# Editing a minibinder against a bacterial response regulator

The surface covered by the binder is formed by a helix of the target, the loop just before it, and a later loop that runs into another helix. The target is a response regulator transcription factor from Alphaproteobacteria, possibly just one domain of it, and the minibinder has 70 residues. All structures and outcomes here are predicted by a model, and none comes from an experiment.

Target sequence: MFHQPLVAIIDDDHSLRDALAGLVRSLGYRTQLSPSADLYLPMMMQDRPDCIVTDIQMPGMDGITLKHWLDDHGHAIPLIMITSRTEENLLARARDAQPFCLLRKPFDADQLIACIDRALGVAGA

Starting binder sequence: SERRRRARDLYALVLDLELYFEADAPEAEIRELMAKARRYARELEREGRRRGSAYRQYVRFIRRYRRRRR

Here is the predicted structure of the unmutated complex.
């Protein structure tokens, strides 16, 4: 069977989440959408994504905590963090979690596309 | 196809707009992106693609932008 890559998109901003989904699907990938990491984890257990795109700042479990949770539970899924925050303690925590990419808002859509393609092994294969 | 490429380009521009707007990017940068997006949206209109997801996302962004900037 052919495998179409699945990209999870976690962001509490409805408009941004919708824009991300539209772009990712236009690249030929499937999407999973969630407004929070807490609601996302059951979805992941049902259908494992090939890549996760998450905002850092979210109610409940934030994107940094999600990355650590995945590591602690043995899930080696490339995770891309996006953030509008500039606080050094938050950025240091994000870097320490070793995301596949860390993108500071505003970033160009091409930066995100490049990160996703690299995470999926498409551009470099 | 060229039609799929235009729709993808509009998705990318709408994402850029959402990101810059959320970040309170300089007005000139937002306006430049909006002008690019408008050109792609007009091409989709000429092709009868006003019901497409990318076009509808663009229209929603423009409505939100106008409300915020009034």
């Amino acid at each position: 069977m052919f495998h179409q890559p699945l990209v999870a998109i976690i962001d509490d901003d409805h408009s941004l989440r919708d824009a991300l989904a539209g772009l990712v699907r236009s690249l030929g990938y499937r999407t999973q959408l969630s407004p929070s990491a807490d609601l996302y984890l059951p979805m992941m257990m049902q259908d494992r994504p090939d890549c996760i795109v998450t905002d850092i700042q979210m109610p409940g479990m934030d994107g940094i905590t999600l990355k650590h949770w995945l590591d602690d539970h043995g899930h080696a899924i490339p995770l891309i963090m996006i953030t509008s925050r500039t606080e050094e303690n938050l950025l240091a925590r994000a870097r320490d979690a070793q995301p596949f990419c860390l993108l500071r808002k505003p970033f160009d859509a091409d930066q995100l596309i490049a990160c996703i393609d690299r995470a999926l092994g498409v551009a470099g294969a | 196809s060229e039609r799929r490429r235009r729709a993808r380009d509009l998705y990318a521009l709408v994402l850029d707009l959402e990101l810059y707007f959320e970040a309170d990017a300089p007005e000139a940068e937002i306006r430049e992106l909006m002008a690019k997006a408008r050109r792609y949206a007009r091409e989709l209109e000429r092709e009868g693609r006003r019901r497409g997801s990318a076009y509808r996302q663009y229209v929603r962004f423009i409505r939100r932008y106008r409300r915020r900037r009034r």

The binder meets the target mainly through its first helix, with help from its third. Each round edits the parent sequence, meaning the best design so far, and is compared with it. Residues belong to the binder unless marked as the target's.

## Round 1: E18Y

Problem: What does E18Y do in the first helix?

Solution: The prediction is essentially unchanged, so the parent sequence stays. Glutamate rests against target S15, and tyrosine also reaches target A19. Meanwhile L15 loses target A19, L19 loses target L16, and R64 trades its hydrogen bond to target S15 for a salt bridge with target D13. These shifts may cancel out.

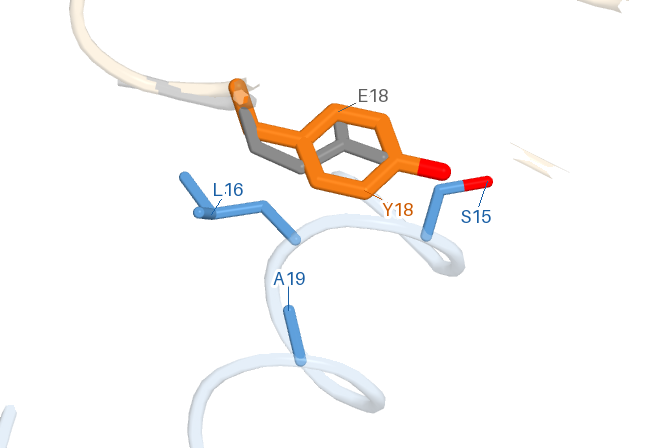
E18Y beside target S15, L16 and A19, with the old side chain gray, the new one orange and target residues blue. Here and below, any dashes link polar atoms that lie close in one sampled model; the text goes by what most predictions agree on, which may be fewer bonds.

## Round 2: L15I

Problem: Can L15I, in the first helix, replace leucine with its isomer?

Solution: The result is a large predicted loss. Leucine nestles against target A19, L20 and A109, whereas the isoleucine variant cannot be placed reliably. Isoleucine branches closer to the backbone and is less favorable in helices, so shape probably matters here as well as hydrophobicity.

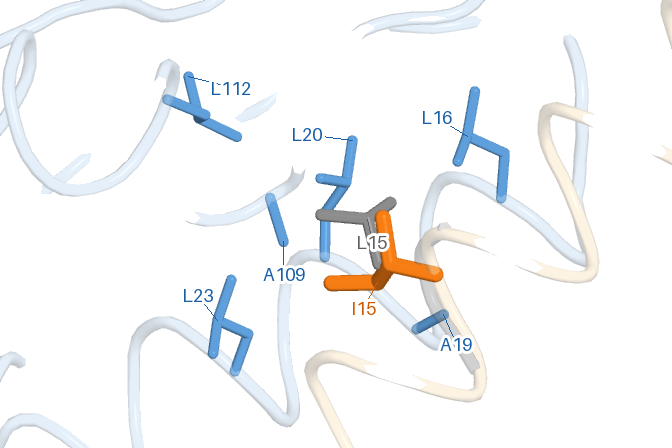
L15I among target A19, L20, L23 and A109.

## Round 3: L15G/D16E/A23Q/R64L

Problem: How does L15G/D16E/A23Q/R64L fare across the first and third helices?

Solution: It brings a large predicted loss, with no trustworthy pose. Glycine removes the hydrophobic side chain at 15, and leucine cannot reproduce the hydrogen bond from R64 to target S15. D16E keeps a negative charge near target D108, while A23Q enlarges a residue that grazes target P106. L15G is a plausible cause, but is not isolated.

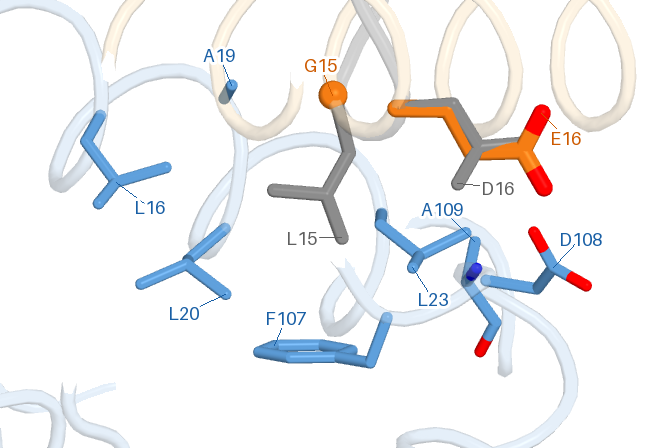
L15G and D16E laid onto the parent's pose, near target A19, L20, D108 and A109.

## Round 4: L15G/E18Q/L19Y/Q57R

Problem: What follows from L15G/E18Q/L19Y/Q57R, in the same two helices?

Solution: A large predicted loss follows, and the binder's position is uncertain. Besides stripping L15, the edits put a bulky, polar-tipped ring where L19 fits against target L16, K105, P106 and F107. They also neutralize E18 and replace Q57, which hydrogen-bonds to the backbone of target D18. Their separate effects are unknown.

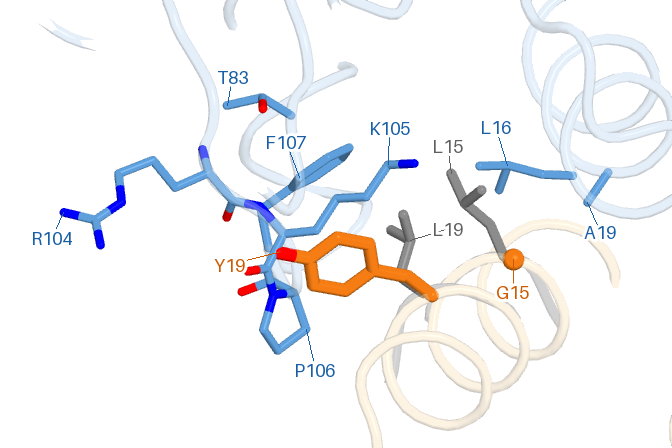
L19Y and L15G laid onto the parent's pose, near target L16, A19, K105, P106 and F107.

## Round 5: L19F

Problem: How does L19F work out in the first helix?

Solution: It gives a predicted loss. Phenylalanine touches target L16, K105, P106 and F107 just as leucine does, so the contacts alone do not explain it. A rigid, flat ring may fit this space less comfortably.

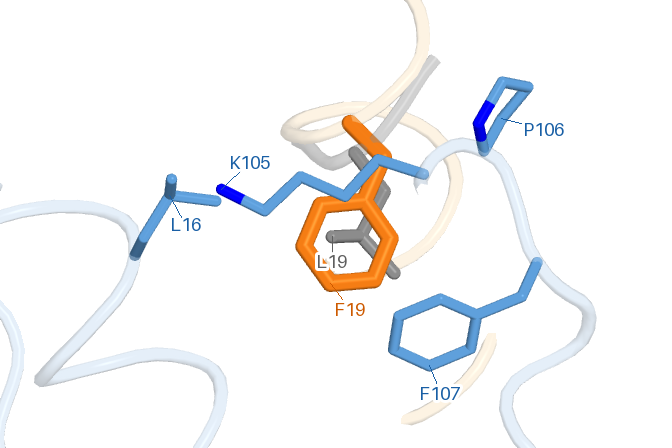
L19F against target L16, K105, P106 and F107.

## Round 6: D16N

Problem: What happens when D16N removes a charge from the first helix?

Solution: This is a predicted gain, and it becomes the parent sequence. Aspartate hydrogen-bonds to the backbone of target A109 but lies close to the negative target D108. Asparagine, similar in size, keeps the bond without the like-charge pairing. That relief probably accounts for the gain, which comes even though R64 loses its bond to target S15.

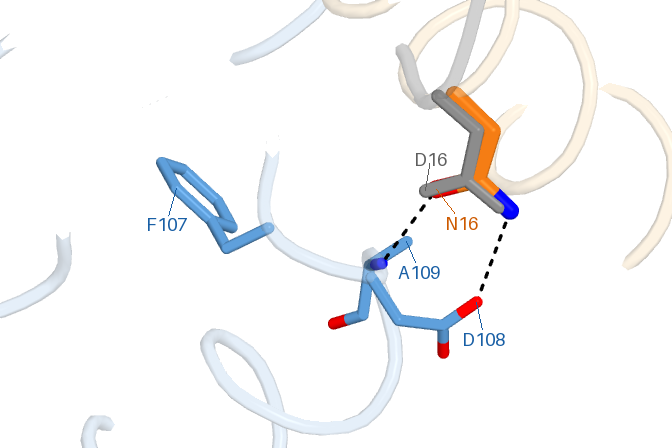
D16N beside target F107, D108 and A109.

## Round 7: E22L

Problem: Does E22L, a hydrophobic swap in the first helix, suit the site?

Solution: The model returns a predicted loss. Glutamate sits near the like-charged target D13 but forms a salt bridge with target K105. Leucine merely leans on target D13. Although R64 recovers its bond to target S15, a greasy side chain seems a poor partner for these charged residues.

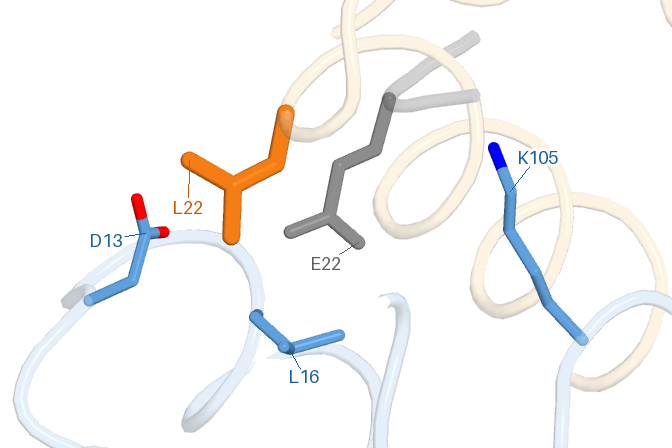
E22L near target D13, L16 and K105.

## Round 8: Y11H

Problem: What comes of Y11H, a smaller ring in the first helix?

Solution: A predicted gain makes this the new parent sequence. Histidine covers target G22, L23 and S26, as tyrosine does, and R64 regains its hydrogen bond to target S15. The compact ring may sit better against the target helix, though its unchanged partners leave the reason open.

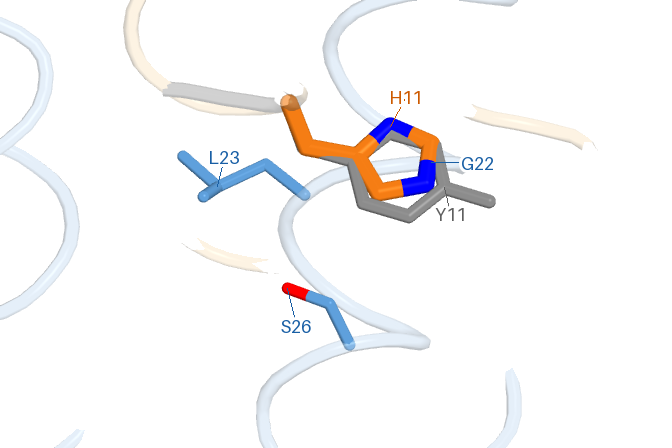
Y11H over target G22, L23 and S26.

## Round 9: E22Q/E43A/L44M/R70Q

Problem: How does E22Q/E43A/L44M/R70Q, spread along the binder, compare?

Solution: It earns a predicted gain, and all four edits are carried forward. Glutamine at 22 hydrogen-bonds to both target D13 and K105, replacing glutamate's mix of repulsion and salt bridge. An amide can donate to an acid and accept from a base, which makes E22Q the likeliest contributor. Positions 43 and 44 in the second helix and 70 at the tail make no lasting target contact, but their contribution cannot be separated.

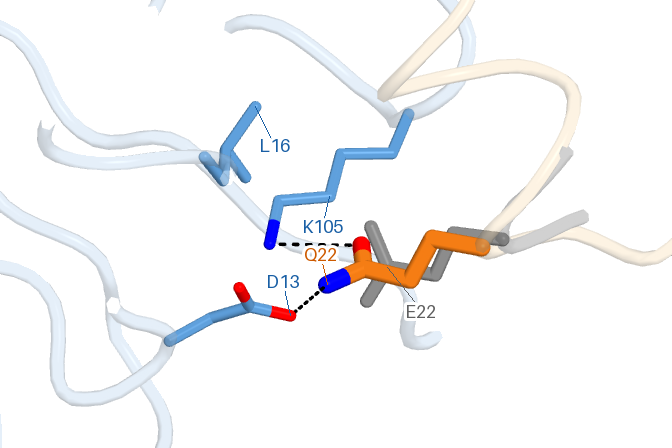
E22Q near target D13, L16 and K105.

## Round 10: S53E

Problem: What does S53E do in the third helix?

Solution: The predicted outcome is level, and the edit is not kept. Serine has no consistent partner, while glutamate forms a salt bridge with target R25. R8, however, loses touch with target S26. The bridge may be offset by this, or be too exposed to water to add much.

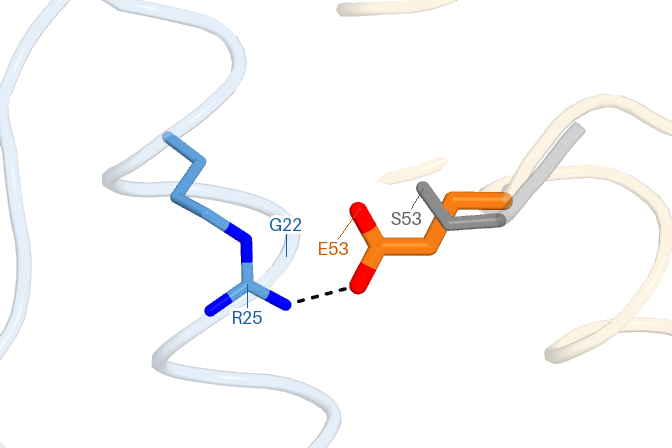
S53E near target G22 and R25.

## Round 11: E18D

Problem: Does shortening a first-helix acid with E18D matter?

Solution: Shortening it causes a predicted loss. Glutamate now lies against target S15 and A19, but aspartate only brushes these and target L16. Since tyrosine is tolerated in round 1, reach appears more important than charge. Aspartate's weaker preference for helices may also count.

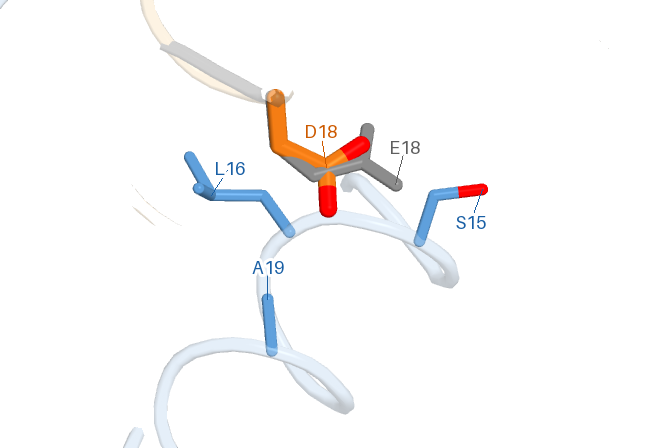
E18D beside target S15, L16 and A19.

## Round 12: R49Q

Problem: What is the effect of R49Q, in a binder loop?

Solution: There is no clear predicted change, and the parent sequence stands. Neither arginine nor glutamine engages the target consistently, so the charge here probably matters little to the interface.

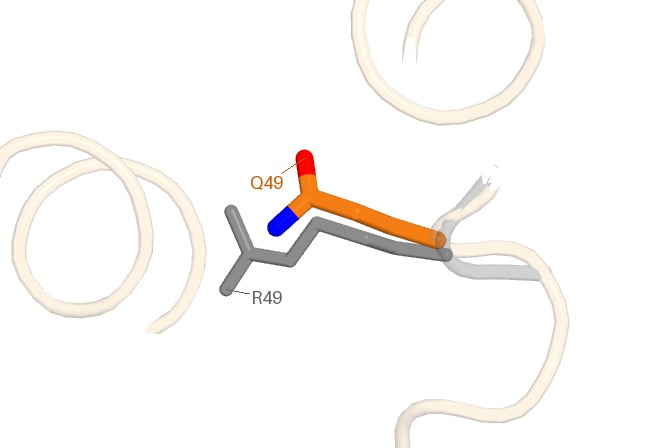
R49Q, with no target residue near enough to draw.

## Round 13: H11M

Problem: How does H11M, a flexible chain in place of a ring, perform?

Solution: It registers a predicted loss. Methionine keeps target G22 and L23 but exchanges target S26 for A19. Both histidine and tyrosine reach target S26, suggesting that a ring with a polar group suits this stretch of helix.

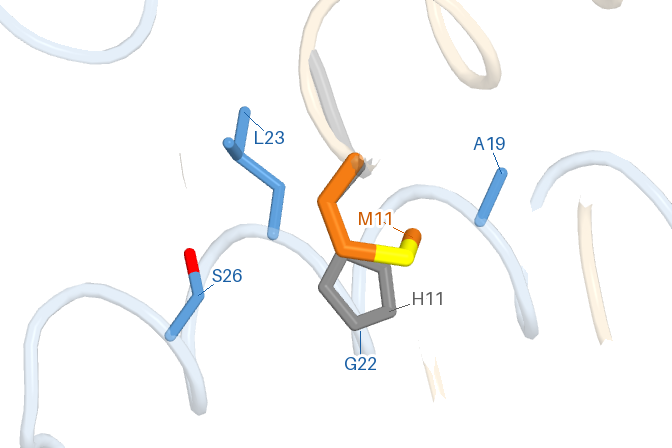
H11M near target A19, G22, L23 and S26.

## Round 14: L15E

Problem: What happens when L15E adds a charge to the first helix?

Solution: The predicted loss is large, and the model finds no dependable placement. In the parent's pose, glutamate would face the nonpolar target A19, L20 and A109. Burying a charge there without a partner is likely to be costly.

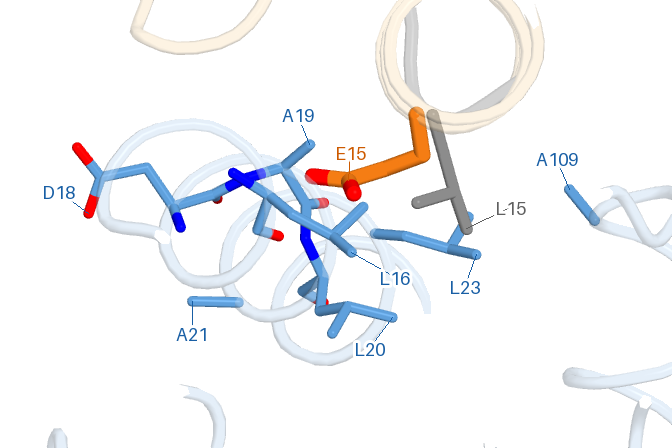
L15E laid onto the parent's pose, among target A19, L20, L23 and A109.

## Round 15: Y58F

Problem: Does Y58F, which removes a hydroxyl from the third helix, matter?

Solution: The prediction hardly moves, and tyrosine stays. Neither ring holds a contact with the target, and the hydroxyl appears dispensable.

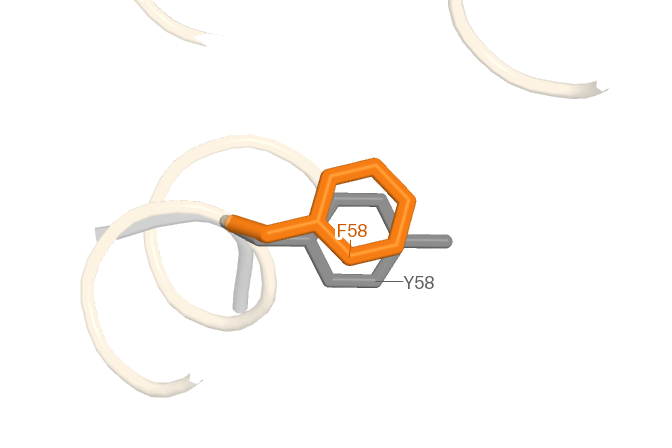
Y58F, with no target residue in drawing range.

## Round 16: R8S/E18Q/A23F/R64Q

Problem: How does R8S/E18Q/A23F/R64Q fare in the first and third helices?

Solution: Together the edits give a large predicted loss. R8 lies along target S26 and L27, whereas serine only hydrogen-bonds to target S26. Q18 keeps target S15 but loses A19, and Q64 skims target S15 without arginine's hydrogen bond. F23 extends alanine's contact with target P106 to S84 and K105, while Q22 loses its bond to target K105. The ring may crowd that bond, but no edit can be singled out.

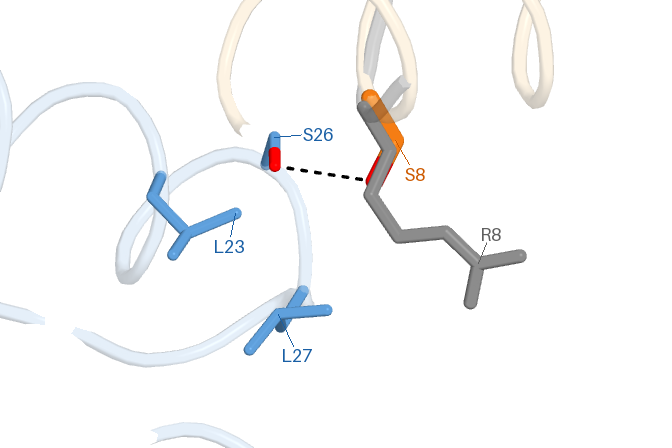
R8S near target L23, S26 and L27.

## Round 17: Q22Y

Problem: What does Q22Y bring to the first helix?

Solution: A predicted loss results. Tyrosine rests against target D13 and gives up glutamine's hydrogen bonds to target D13 and K105. As with leucine in round 7, simple contact seems a poor substitute for polar pairing.

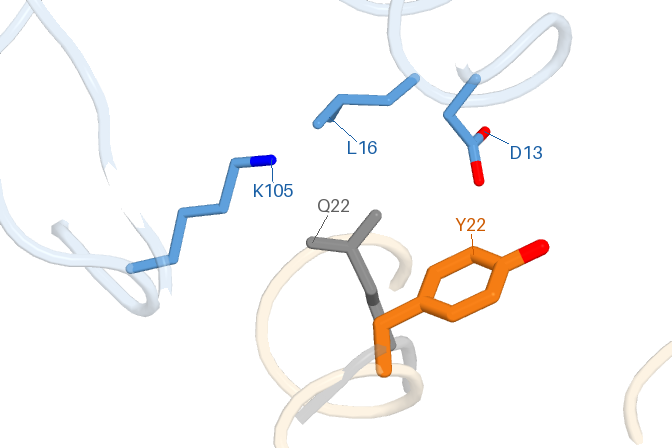
Q22Y near target D13, L16 and K105.

## Round 18: A23E

Problem: How does A23E, a longer, charged residue in the first helix, compare?

Solution: It is a predicted tie, so alanine remains. Glutamate keeps the contact with target P106 and also touches target K105, without a salt bridge. This position seems to have spare room but little reward for glutamate.

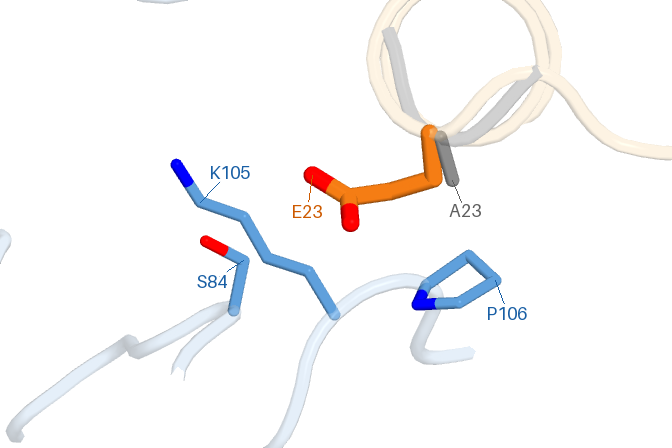
A23E beside target S84, K105 and P106.

## Round 19: R4Y/A12V/Q57F/R64P

Problem: What comes of R4Y/A12V/Q57F/R64P in the first and third helices?

Solution: The combination produces a large predicted loss. Position 4 stays clear of the target, and V12 presses on target A109, which alanine only grazes. F57 and P64 lose the hydrogen bonds to the target D18 backbone and target S15, and proline may distort the third helix. E18 gains contact with target L16 but nears the like-charged target D13, R8 loses target S26, and Q22 loses its bond to target K105. The damage may well be shared among the edits.

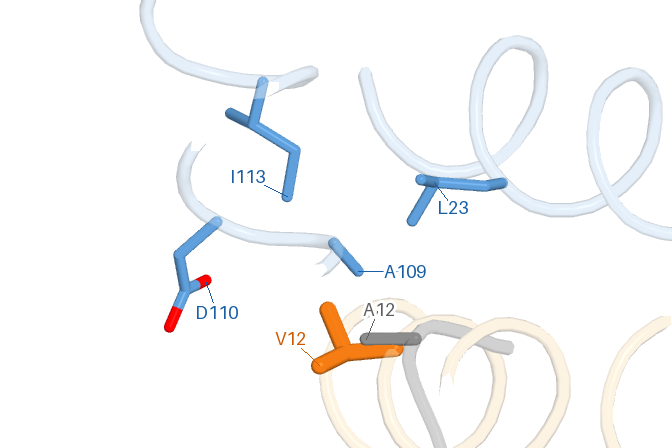
A12V near target L23, A109, D110 and I113.

## The resulting design

The best design comes from round 9 and carries Y11H/D16N/E22Q/E43A/L44M/R70Q. It represents a large predicted gain over the start, and its interface is modelled with confidence.

Final binder sequence: SERRRRARDLHALVLNLELYFQADAPEAEIRELMAKARRYARAMEREGRRRGSAYRQYVRFIRRYRRRRQ

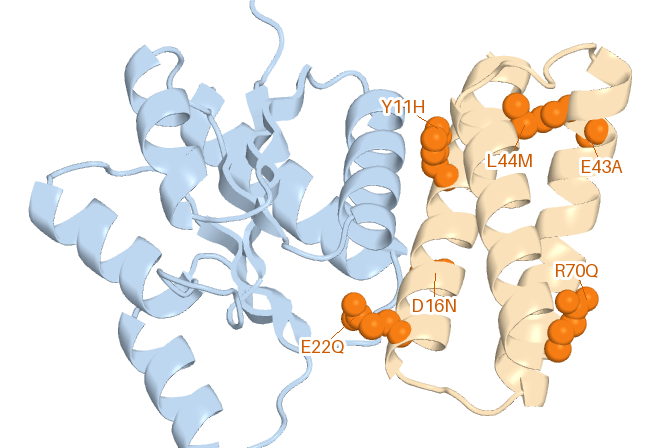
The final complex, with the target pale blue, the binder pale orange and side chains that differ from the start as orange spheres.

## What this target wants

The predictions favor two leucines at the heart of the first helix: L15 against target A19, L20 and A109, and L19 against target L16 and K105 to F107. Around them, they favor neutral amides near target charges, with N16 bonding to the target A109 backbone beside D108 and, less certainly because it is never tested alone, Q22 linking target D13 and K105.

Along the target helix, the preferred residues are histidine at 11 and a side chain with enough reach at 18. The best design also keeps R8 against target S26 and L27, Y20 and A23 against target P106, and hydrogen bonds from Q57 and R64, although their individual worth is not established.

The predictions argue against isoleucine or glutamate at 15, phenylalanine at 19, methionine at 11, aspartate at 16 or 18, and leucine or tyrosine at 22. They favor matching shape and polarity over simply adding contacts.